The surface this nanobody covers is built around exposed strands, with a partly hydrophobic patch in the middle, polar loops around the edges and a helix carrying charged side chains to one side. It belongs to a histidine kinase from Fusobacterium, and the sequence may represent just one domain of that protein.

The target: MMIGIFNKTEITVHLAQEYLDFPMVSRSLARRILSNIDKFKVVFLDFENIETIGQGFADEIFRVFKNKHPEISVIPLNTNEEIDFMIKRATNTKF

The starting nanobody: QVQLQESGGGLVQAGDSLRLSCAASGRLSNVYFMGWFRQAPGKEREFVAGIDLSTDTTHYADFVKGRFTISRDNVKNTVYLQMNSLKPEDTAVYYCAAFDLLDPGSSSRSNPYWGQGTQVTVSS

Predicted starting complex, target first:
Amino acid sequence: MMIGIFNKTEITVHLAQEYLDFPMVSRSLARRILSNIDKFKVVFLDFENIETIGQGFADEIFRVFKNKHPEISVIPLNTNEEIDFMIKRATNTKF
Amino acid sequence: QVQLQESGGGLVQAGDSLRLSCAASGRLSNVYFMGWFRQAPGKEREFVAGIDLSTDTTHYADFVKGRFTISRDNVKNTVYLQMNSLKPEDTAVYYCAAFDLLDPGSSSRSNPYWGQGTQVTVSS
């Protein structure tokens, strides 16, 4: 499966719209989101209207996936302070 | 807070080159990604190029087709966009953006931070 990255670099995922009624808490939801984006190089994850995320969700996206795919940049948008805290915790404060 | 100042825009002819600069200042320790976006009149702002500051990985929109190069100078806290082989469809206001994460306990968010923009006009 080689074609997606070849033809398009970036995607924006509007989490509240595209995953309506899914709480952002589990690794399995994180993996579902990631399976739709692994062919892109820059992923803007839009957290508008998302109040909280789970530790497993954040870990799967911002640590596990990042370690497997350091060539892909996942960029959270419209986060609040709690979401940013969970992201920083997952990345082990490498910033 | 992060402040961004773009420079280097101007009026050029098709085929010419320009180098845009984006000087960053303020609290940069939480900035993890910087990039360039552009907006033509009546159109939405669109991604052009970016650099992941944690991995130094660079990214380019498909329309760039190898014509633009993003780079950075960590000493000057400046990101550059070298634009070669410019076309009239590259005419737009170019914005620098910086993406950060808030410290715990912050109650508001400004993400990304945007510069004021610099006009690039390419005549045929």

Residues are numbered sequentially along each chain, without antibody numbering. Every structure and outcome here comes from a model's predictions, not from measurements.

At the start, the binder's Tyr32 and Phe33 in CDR1 and Phe99 in CDR3 gather around the target's Ile75. CDR2 meets the target's Lys66 and Ser73, framework residues cover its Val42 and Phe44, and CDR3 reaches the helix bearing Asp84, Ile87 and Lys88. Replacements are always in the binder, and each variant is built from and compared with the baseline, the best design up to that point.

What happens when Arg109 in CDR3 changes to Pro? The variant ranks about the same, so the baseline stays. Arginine forms a salt bridge with the target's Asp84, while proline only grazes its Thr79. That bridge appears to be dispensable in the starting design.

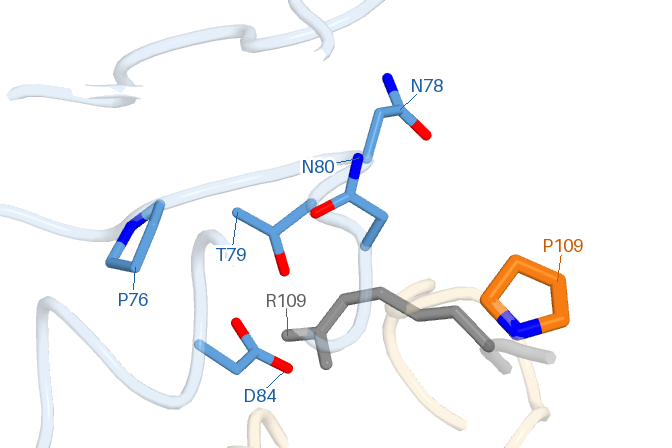
Arg109 to Pro near the target's Thr79 and Asp84, with the old side chain in gray, the new one in orange and target residues in blue. Here and below, any dashes link polar atoms that lie close in one sampled model; the discussion ignores those that don't recur across predictions.

How about Tyr32 to Asp in CDR1? This ranks worse. Tyrosine lies against the target's Ile75, Pro76 and Phe95 and hydrogen bonds to the Pro76 backbone, whereas aspartate makes no lasting contact. The binder's Leu101 and Leu102 also lose some of their hold on the helix. A short, charged side chain is probably a poor match for these nonpolar neighbors.

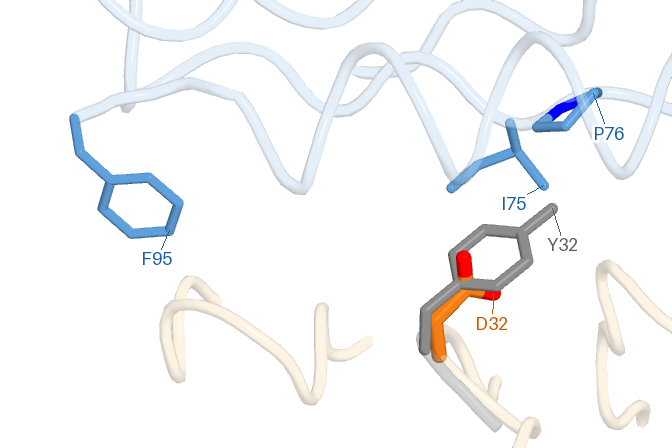
Tyr32 to Asp beside the target's Ile75, Pro76 and Phe95.

What does Leu101 to Pro do in CDR3? It ranks worse. Leucine rests on the target's Asp84, Ile87, Lys88 and Phe95, but proline sits against Pro76 and makes backbone hydrogen bonds with Thr79. The binder's Leu102 loses its hydrogen bonds to the helix, and Asp103 its salt bridge with the target's Lys88. Proline's constrained backbone seems to steer the loop away from the helix.

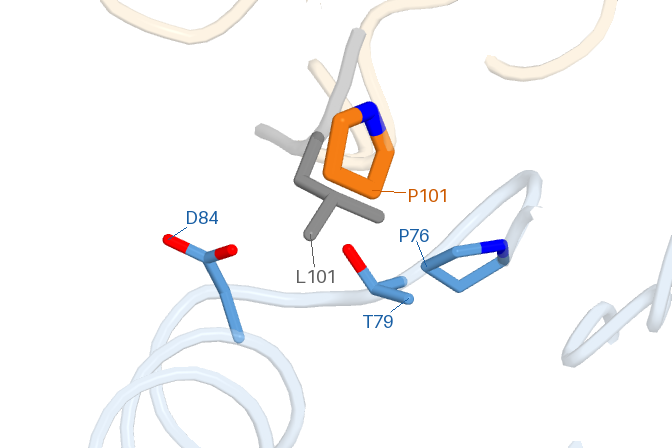
Leu101 to Pro near the target's Pro76, Thr79 and Asp84, with the old binder laid onto the new pose.

And if Leu101 changes to Asn? The ranking holds about level, and leucine stays. Asparagine only brushes the target's Asp84, and the Asp103 salt bridge disappears. Other contacts may compensate: the binder's Asp62 and Leu102 reach the target's Asn7 and Asn80, respectively, and Arg109 hydrogen bonds to the backbone of the target's Phe47.

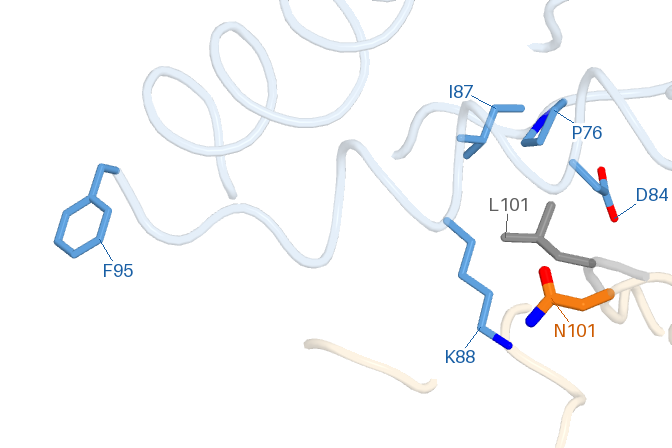
Leu101 to Asn with the target's Asp84, Ile87, Lys88 and Phe95.

What comes of pairing Phe33 to Val in CDR1 with Asn111 to Val in CDR3? The pair ranks far worse. In the baseline, phenylalanine covers the target's Ser73 and Ile75, and asparagine hydrogen bonds to the backbone of its Pro76. Valine has neither the ring nor the polar group, but the variant cannot be placed reliably on the target, and the blame cannot be divided.

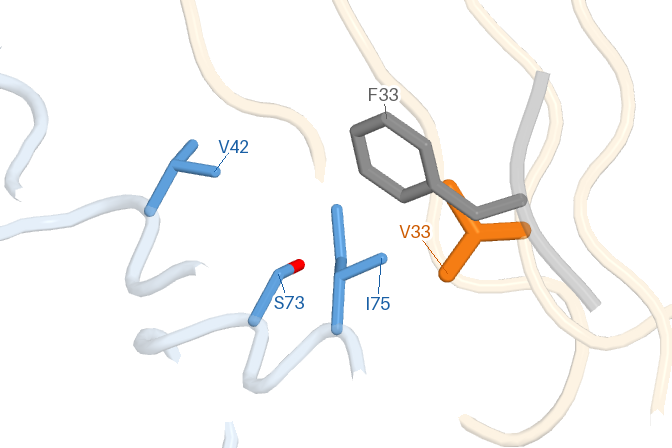
Phe33 to Val by the target's Val42, Ser73 and Ile75.

How does Phe33 to Pro fare on its own? It ranks far worse, again without a trustworthy model of the complex. Proline removes the ring that lies over the target's Ser73 and Ile75, along with a backbone NH, so both the contact surface and the local fold could suffer.

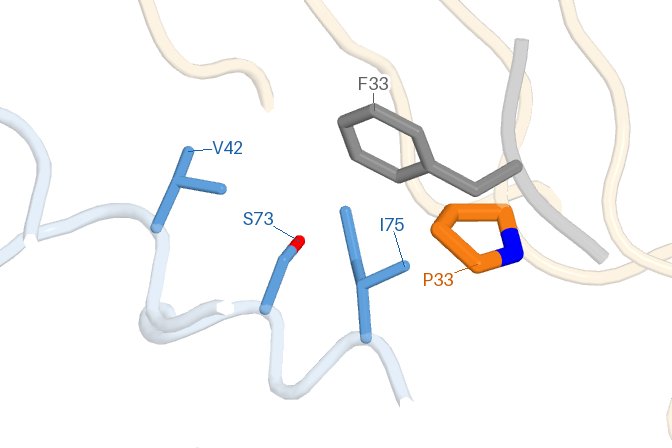
Phe33 to Pro by the target's Val42, Ser73 and Ile75.

What about Phe33 to Trp? The variant ranks worse. Tryptophan still covers the target's Ser73 and Ile75 and adds a hydrogen bond to Ser73, but the binder's Asp52 loses its own bond to that serine. Leu102 also loses its bond to the target's Lys88. The site seems to suit phenylalanine's size, with a larger ring disturbing its neighbors.

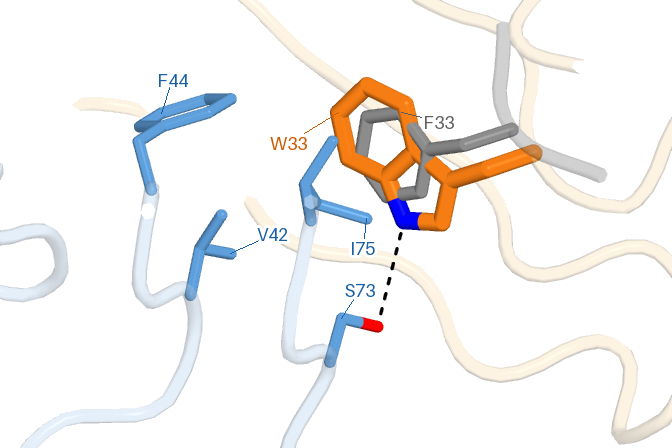
Phe33 to Trp among the target's Val42, Phe44, Ser73 and Ile75.

What happens with Leu101 to Phe and Ser106 to Gly, both in CDR3? This variant ranks better and becomes the baseline. Phenylalanine lies on the target's Asp84, Ile87 and Lys88, though not Phe95, while glycine gives up serine's faint contact with Glu81. The binder's Arg109 gains a salt bridge with the target's Glu51 and hydrogen bonds to the backbone of its Phe47 and Ile50. These gains may outweigh the lost bonds from Leu102 and Asp103 to the target's Lys88, although this variant alone cannot say which replacement helps.

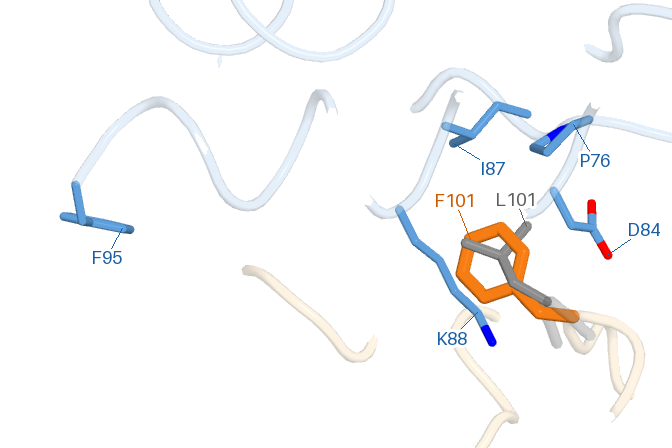
Leu101 to Phe with the target's Asp84, Ile87, Lys88 and Phe95.

How do Gly105 to Ala and Ser108 to Trp work together in CDR3? They rank far worse. Glycine's backbone hydrogen bond to the target's Glu81 is gone with alanine, and tryptophan merely skims Asn80, much as serine does. The binder's Arg109 loses its new bonds. Either added side chain could be forcing the loop into another shape.

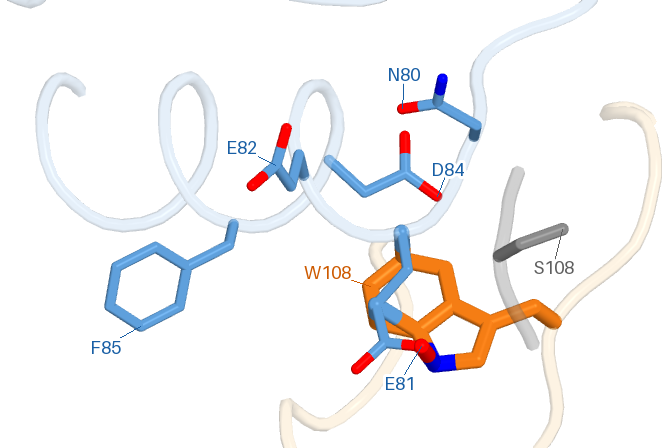
Ser108 to Trp near the target's Asn80, Glu81 and Asp84, with the old binder laid onto the new pose.

What if Gly106 goes back to Ser? It ranks better, and this is the new baseline. Serine regains only a light touch on the target's Glu81, but the binder's Asn30 now hydrogen bonds to the target's Lys88, and Leu102 settles against Asp84 again. Serine may steady a loop that glycine leaves flexible. With position 106 restored, the gain over the start can be credited to Phe101.

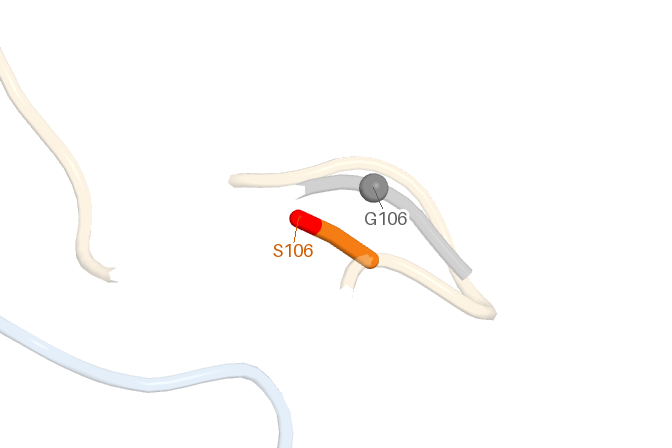
Gly106 to Ser, with no target residue close enough to draw.

What is the effect of Ser110 to Thr in CDR3? The variant ranks far worse. Serine hydrogen bonds to the target's Asn78 and Thr79, largely through their backbone. Threonine keeps none of this, and the binder's Arg109 loses its bonds to the target's Phe47, Ile50 and Glu51. Although the hydroxyl remains, branching so near the backbone may prevent the close fit that serine achieves.

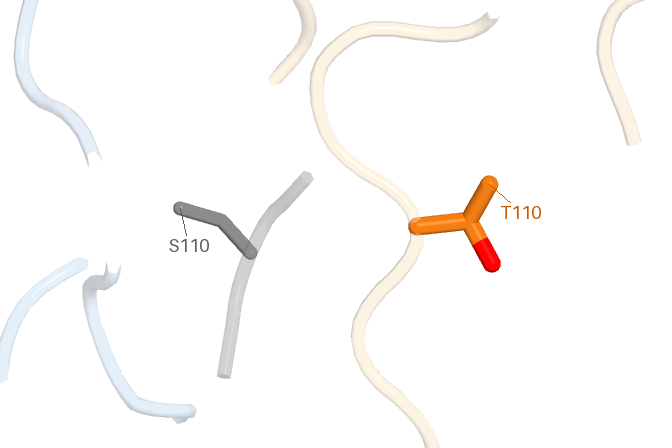
Ser110 to Thr, with the old binder laid onto the new pose and no target residue close enough to draw.

Does Asp100 to Asn in CDR3 change anything? The ranking is essentially unchanged, so aspartate stays. It has only marginal contact with the target's Asp84, and asparagine has no consistent partner. The binder's Phe33 slips off the target's Ser73 at no evident cost. Charge at position 100 seems to matter little.

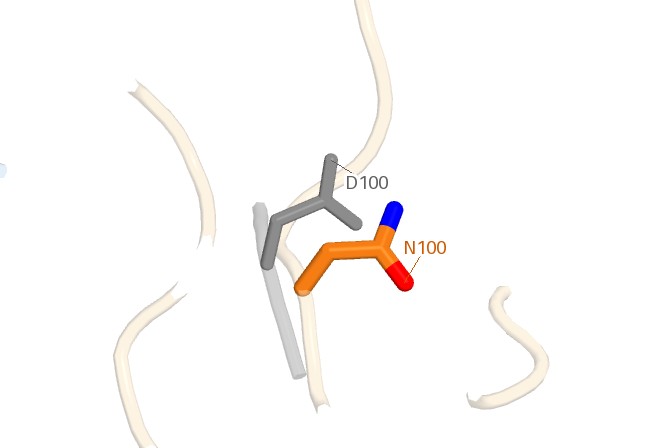
Asp100 to Asn, with no target residue close enough to draw.

What about Phe99 to Trp with Ser110 to Glu, both in CDR3? Together they rank far worse, and the model finds no convincing placement. In the baseline, Phe99 fits against the target's Phe44, Ile75 and Leu77, while Ser110 bonds to its Asn78 and Thr79. Both replacements add bulk at close contacts, and either might be responsible.

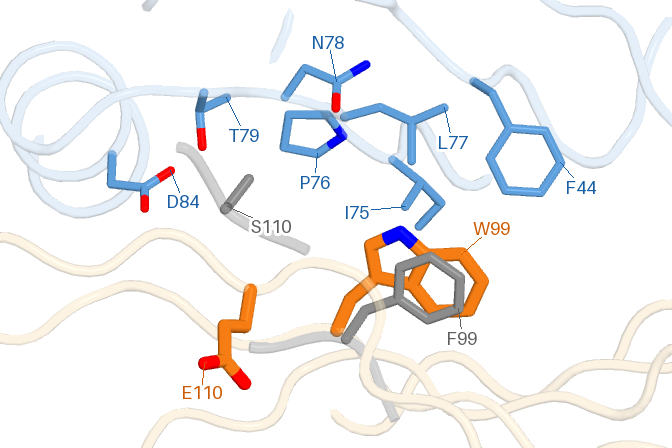
Phe99 to Trp and Ser110 to Glu along the target's Phe44, Ile75, Leu77, Asn78 and Thr79.

How does Asp103 to Glu fare alongside Ser110 to His in the same loop? This pair ranks worse. Glutamate, like aspartate, hardly reaches the target's Glu81. Histidine makes backbone-to-backbone hydrogen bonds with the target's Asn78 and Thr79 but lacks the bonds from serine's side chain. That loss is a plausible cause, though the glutamate cannot be ruled out.

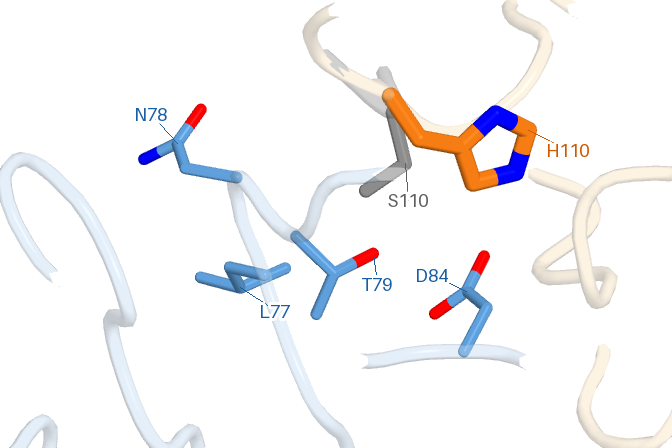
Ser110 to His near the target's Leu77, Asn78, Thr79 and Asp84.

What does Phe101 to Thr do in CDR3? It ranks worse. Threonine touches and hydrogen bonds to the target's Lys88 but leaves Asp84 and Ile87, and the binder's Asn30 loses its bond to that lysine. The broad ring probably covers this face of the helix more effectively than a small polar group can.

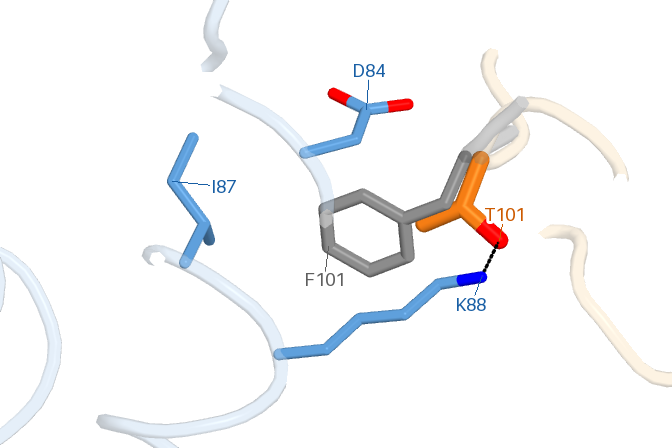
Phe101 to Thr against the target's Asp84, Ile87 and Lys88.

And His59 to Thr in CDR2? The two designs rank about equally, and histidine is kept. Threonine preserves the hydrogen bond to the target's Ser73 and the contact with Lys41, but no longer covers Val42. New backbone hydrogen bonds from the binder's framework to the target's Thr9 and Glu10 may offset this and the contacts lost by Asn30 and Tyr32.

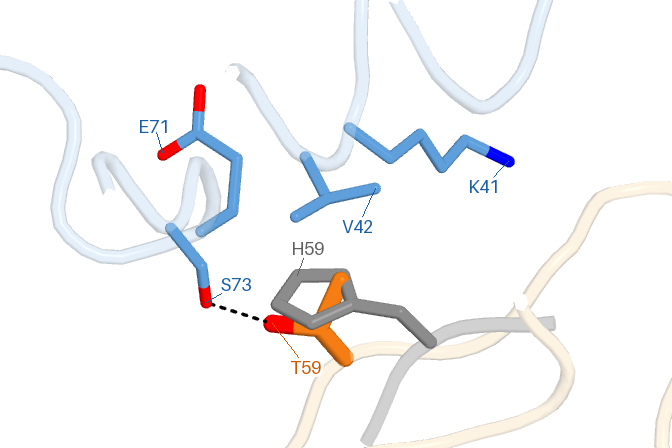
His59 to Thr beside the target's Lys41, Val42 and Ser73.

What follows from Thr55 to Asp in CDR2 with Ser108 to Phe in CDR3? The combination ranks far worse. Aspartate turns a slight contact with the target's Lys66 into a salt bridge, while phenylalanine stays at the fringe of Thr79 and Asn80, as serine does. Elsewhere, the binder's Asp62 lets go of the target's Lys8, and Asn30 of Lys88. A new salt bridge does not ensure a gain, though which replacement causes the drop is unclear.

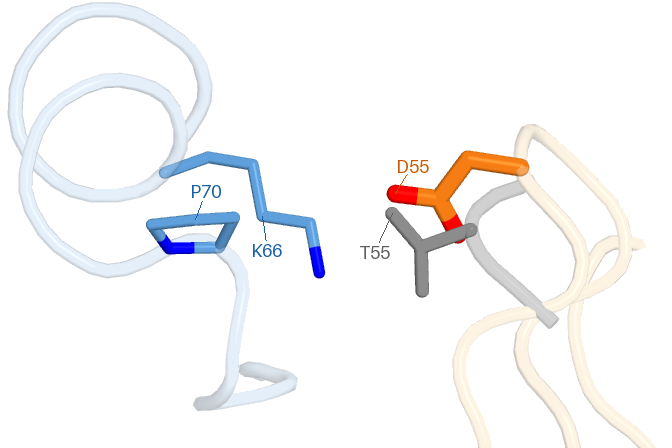
Thr55 to Asp near the target's Lys66 and Pro70.

How does Thr55 to Ile do alone? It ranks worse. Both side chains only graze the target's Lys66 and Pro70, so the direct contacts do not explain the result. The binder's Thr57 loses touch with the target's Glu71, and Asn30 with Lys88, which may reflect a small shift in how the nanobody sits.

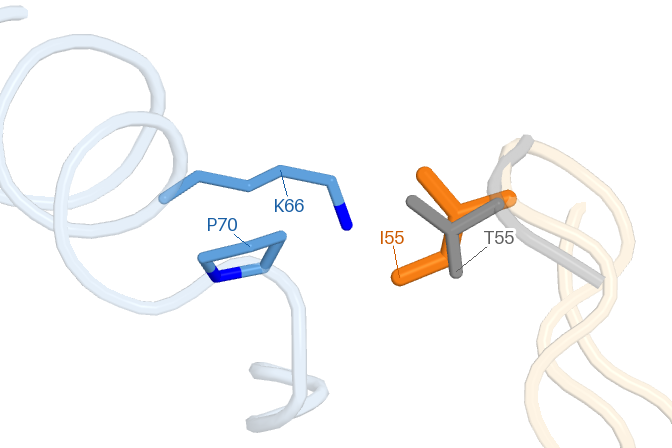
Thr55 to Ile near the target's Lys66 and Pro70.

What happens with Tyr32 to Ile in CDR1 and Ser108 to His in CDR3? The variant ranks worse. Isoleucine scarcely reaches the target's Ile75 and Pro76 and cannot make tyrosine's hydrogen bond. Histidine finds no stable partner, and the binder's Arg109 loses its bonds to the backbone of the target's Phe47 and Ile50. The result fits a preference for tyrosine's reach, but the two effects are not separated.

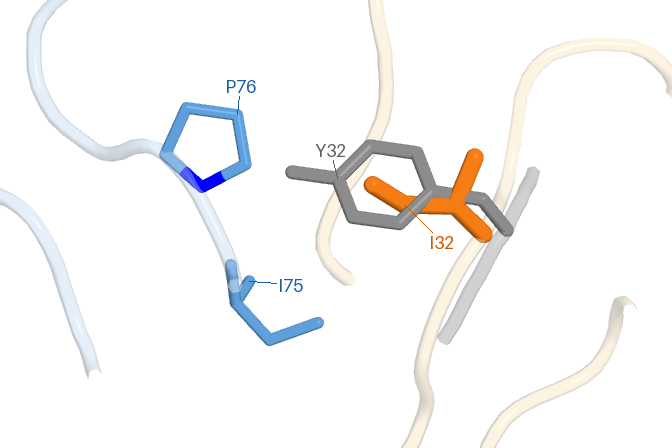
Tyr32 to Ile beside the target's Ile75 and Pro76.

The best design overall is the one obtained by restoring Ser106. It differs from the starting nanobody only by Leu101 to Phe, yet ranks far better, and its interface is predicted with confidence.

Its sequence: QVQLQESGGGLVQAGDSLRLSCAASGRLSNVYFMGWFRQAPGKEREFVAGIDLSTDTTHYADFVKGRFTISRDNVKNTVYLQMNSLKPEDTAVYYCAAFDFLDPGSSSRSNPYWGQGTQVTVSS

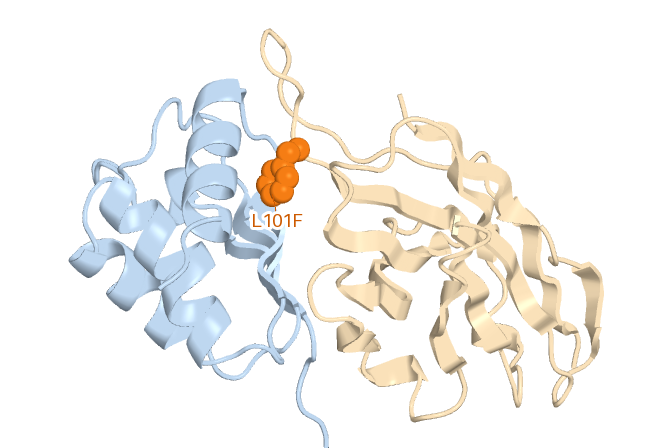
The whole final complex, with the target in pale blue, the binder in pale orange and the side chain that differs from the start as orange spheres.

For this target, the predictions favor aromatic rings over the strands: the binder's Tyr32, Phe33 and Phe99 around the target's Ile75, with tyrosine also bonding to the Pro76 backbone. On the helix, they favor phenylalanine at binder position 101, spanning the target's Asp84, Ile87 and Lys88. The binder's Phe37, Phe47 and Asp52 add contacts with the target's Phe44, Val42 and Lys66, respectively, though none is varied here.

At the target's Asn78 and Thr79, the predictions favor a small hydrogen-bonding serine at binder position 110. Its neighbor Arg109 reaches the target's Glu51 and nearby backbone in the best design, although arginine is dispensable at the start. Serine is preferred to glycine at 106, while positions 59 and 100 tolerate the polar alternatives tried.

The replacements to avoid, by these predictions, are proline at 33 or 101, tryptophan at 33, aspartate at 32, isoleucine at 55, threonine at 101 and anything bulkier than serine at 110. Large rings at 108 also look risky, though they appear only alongside other replacements. Above all, a new salt bridge or hydrogen bond has to be weighed against the modelled contacts lost elsewhere.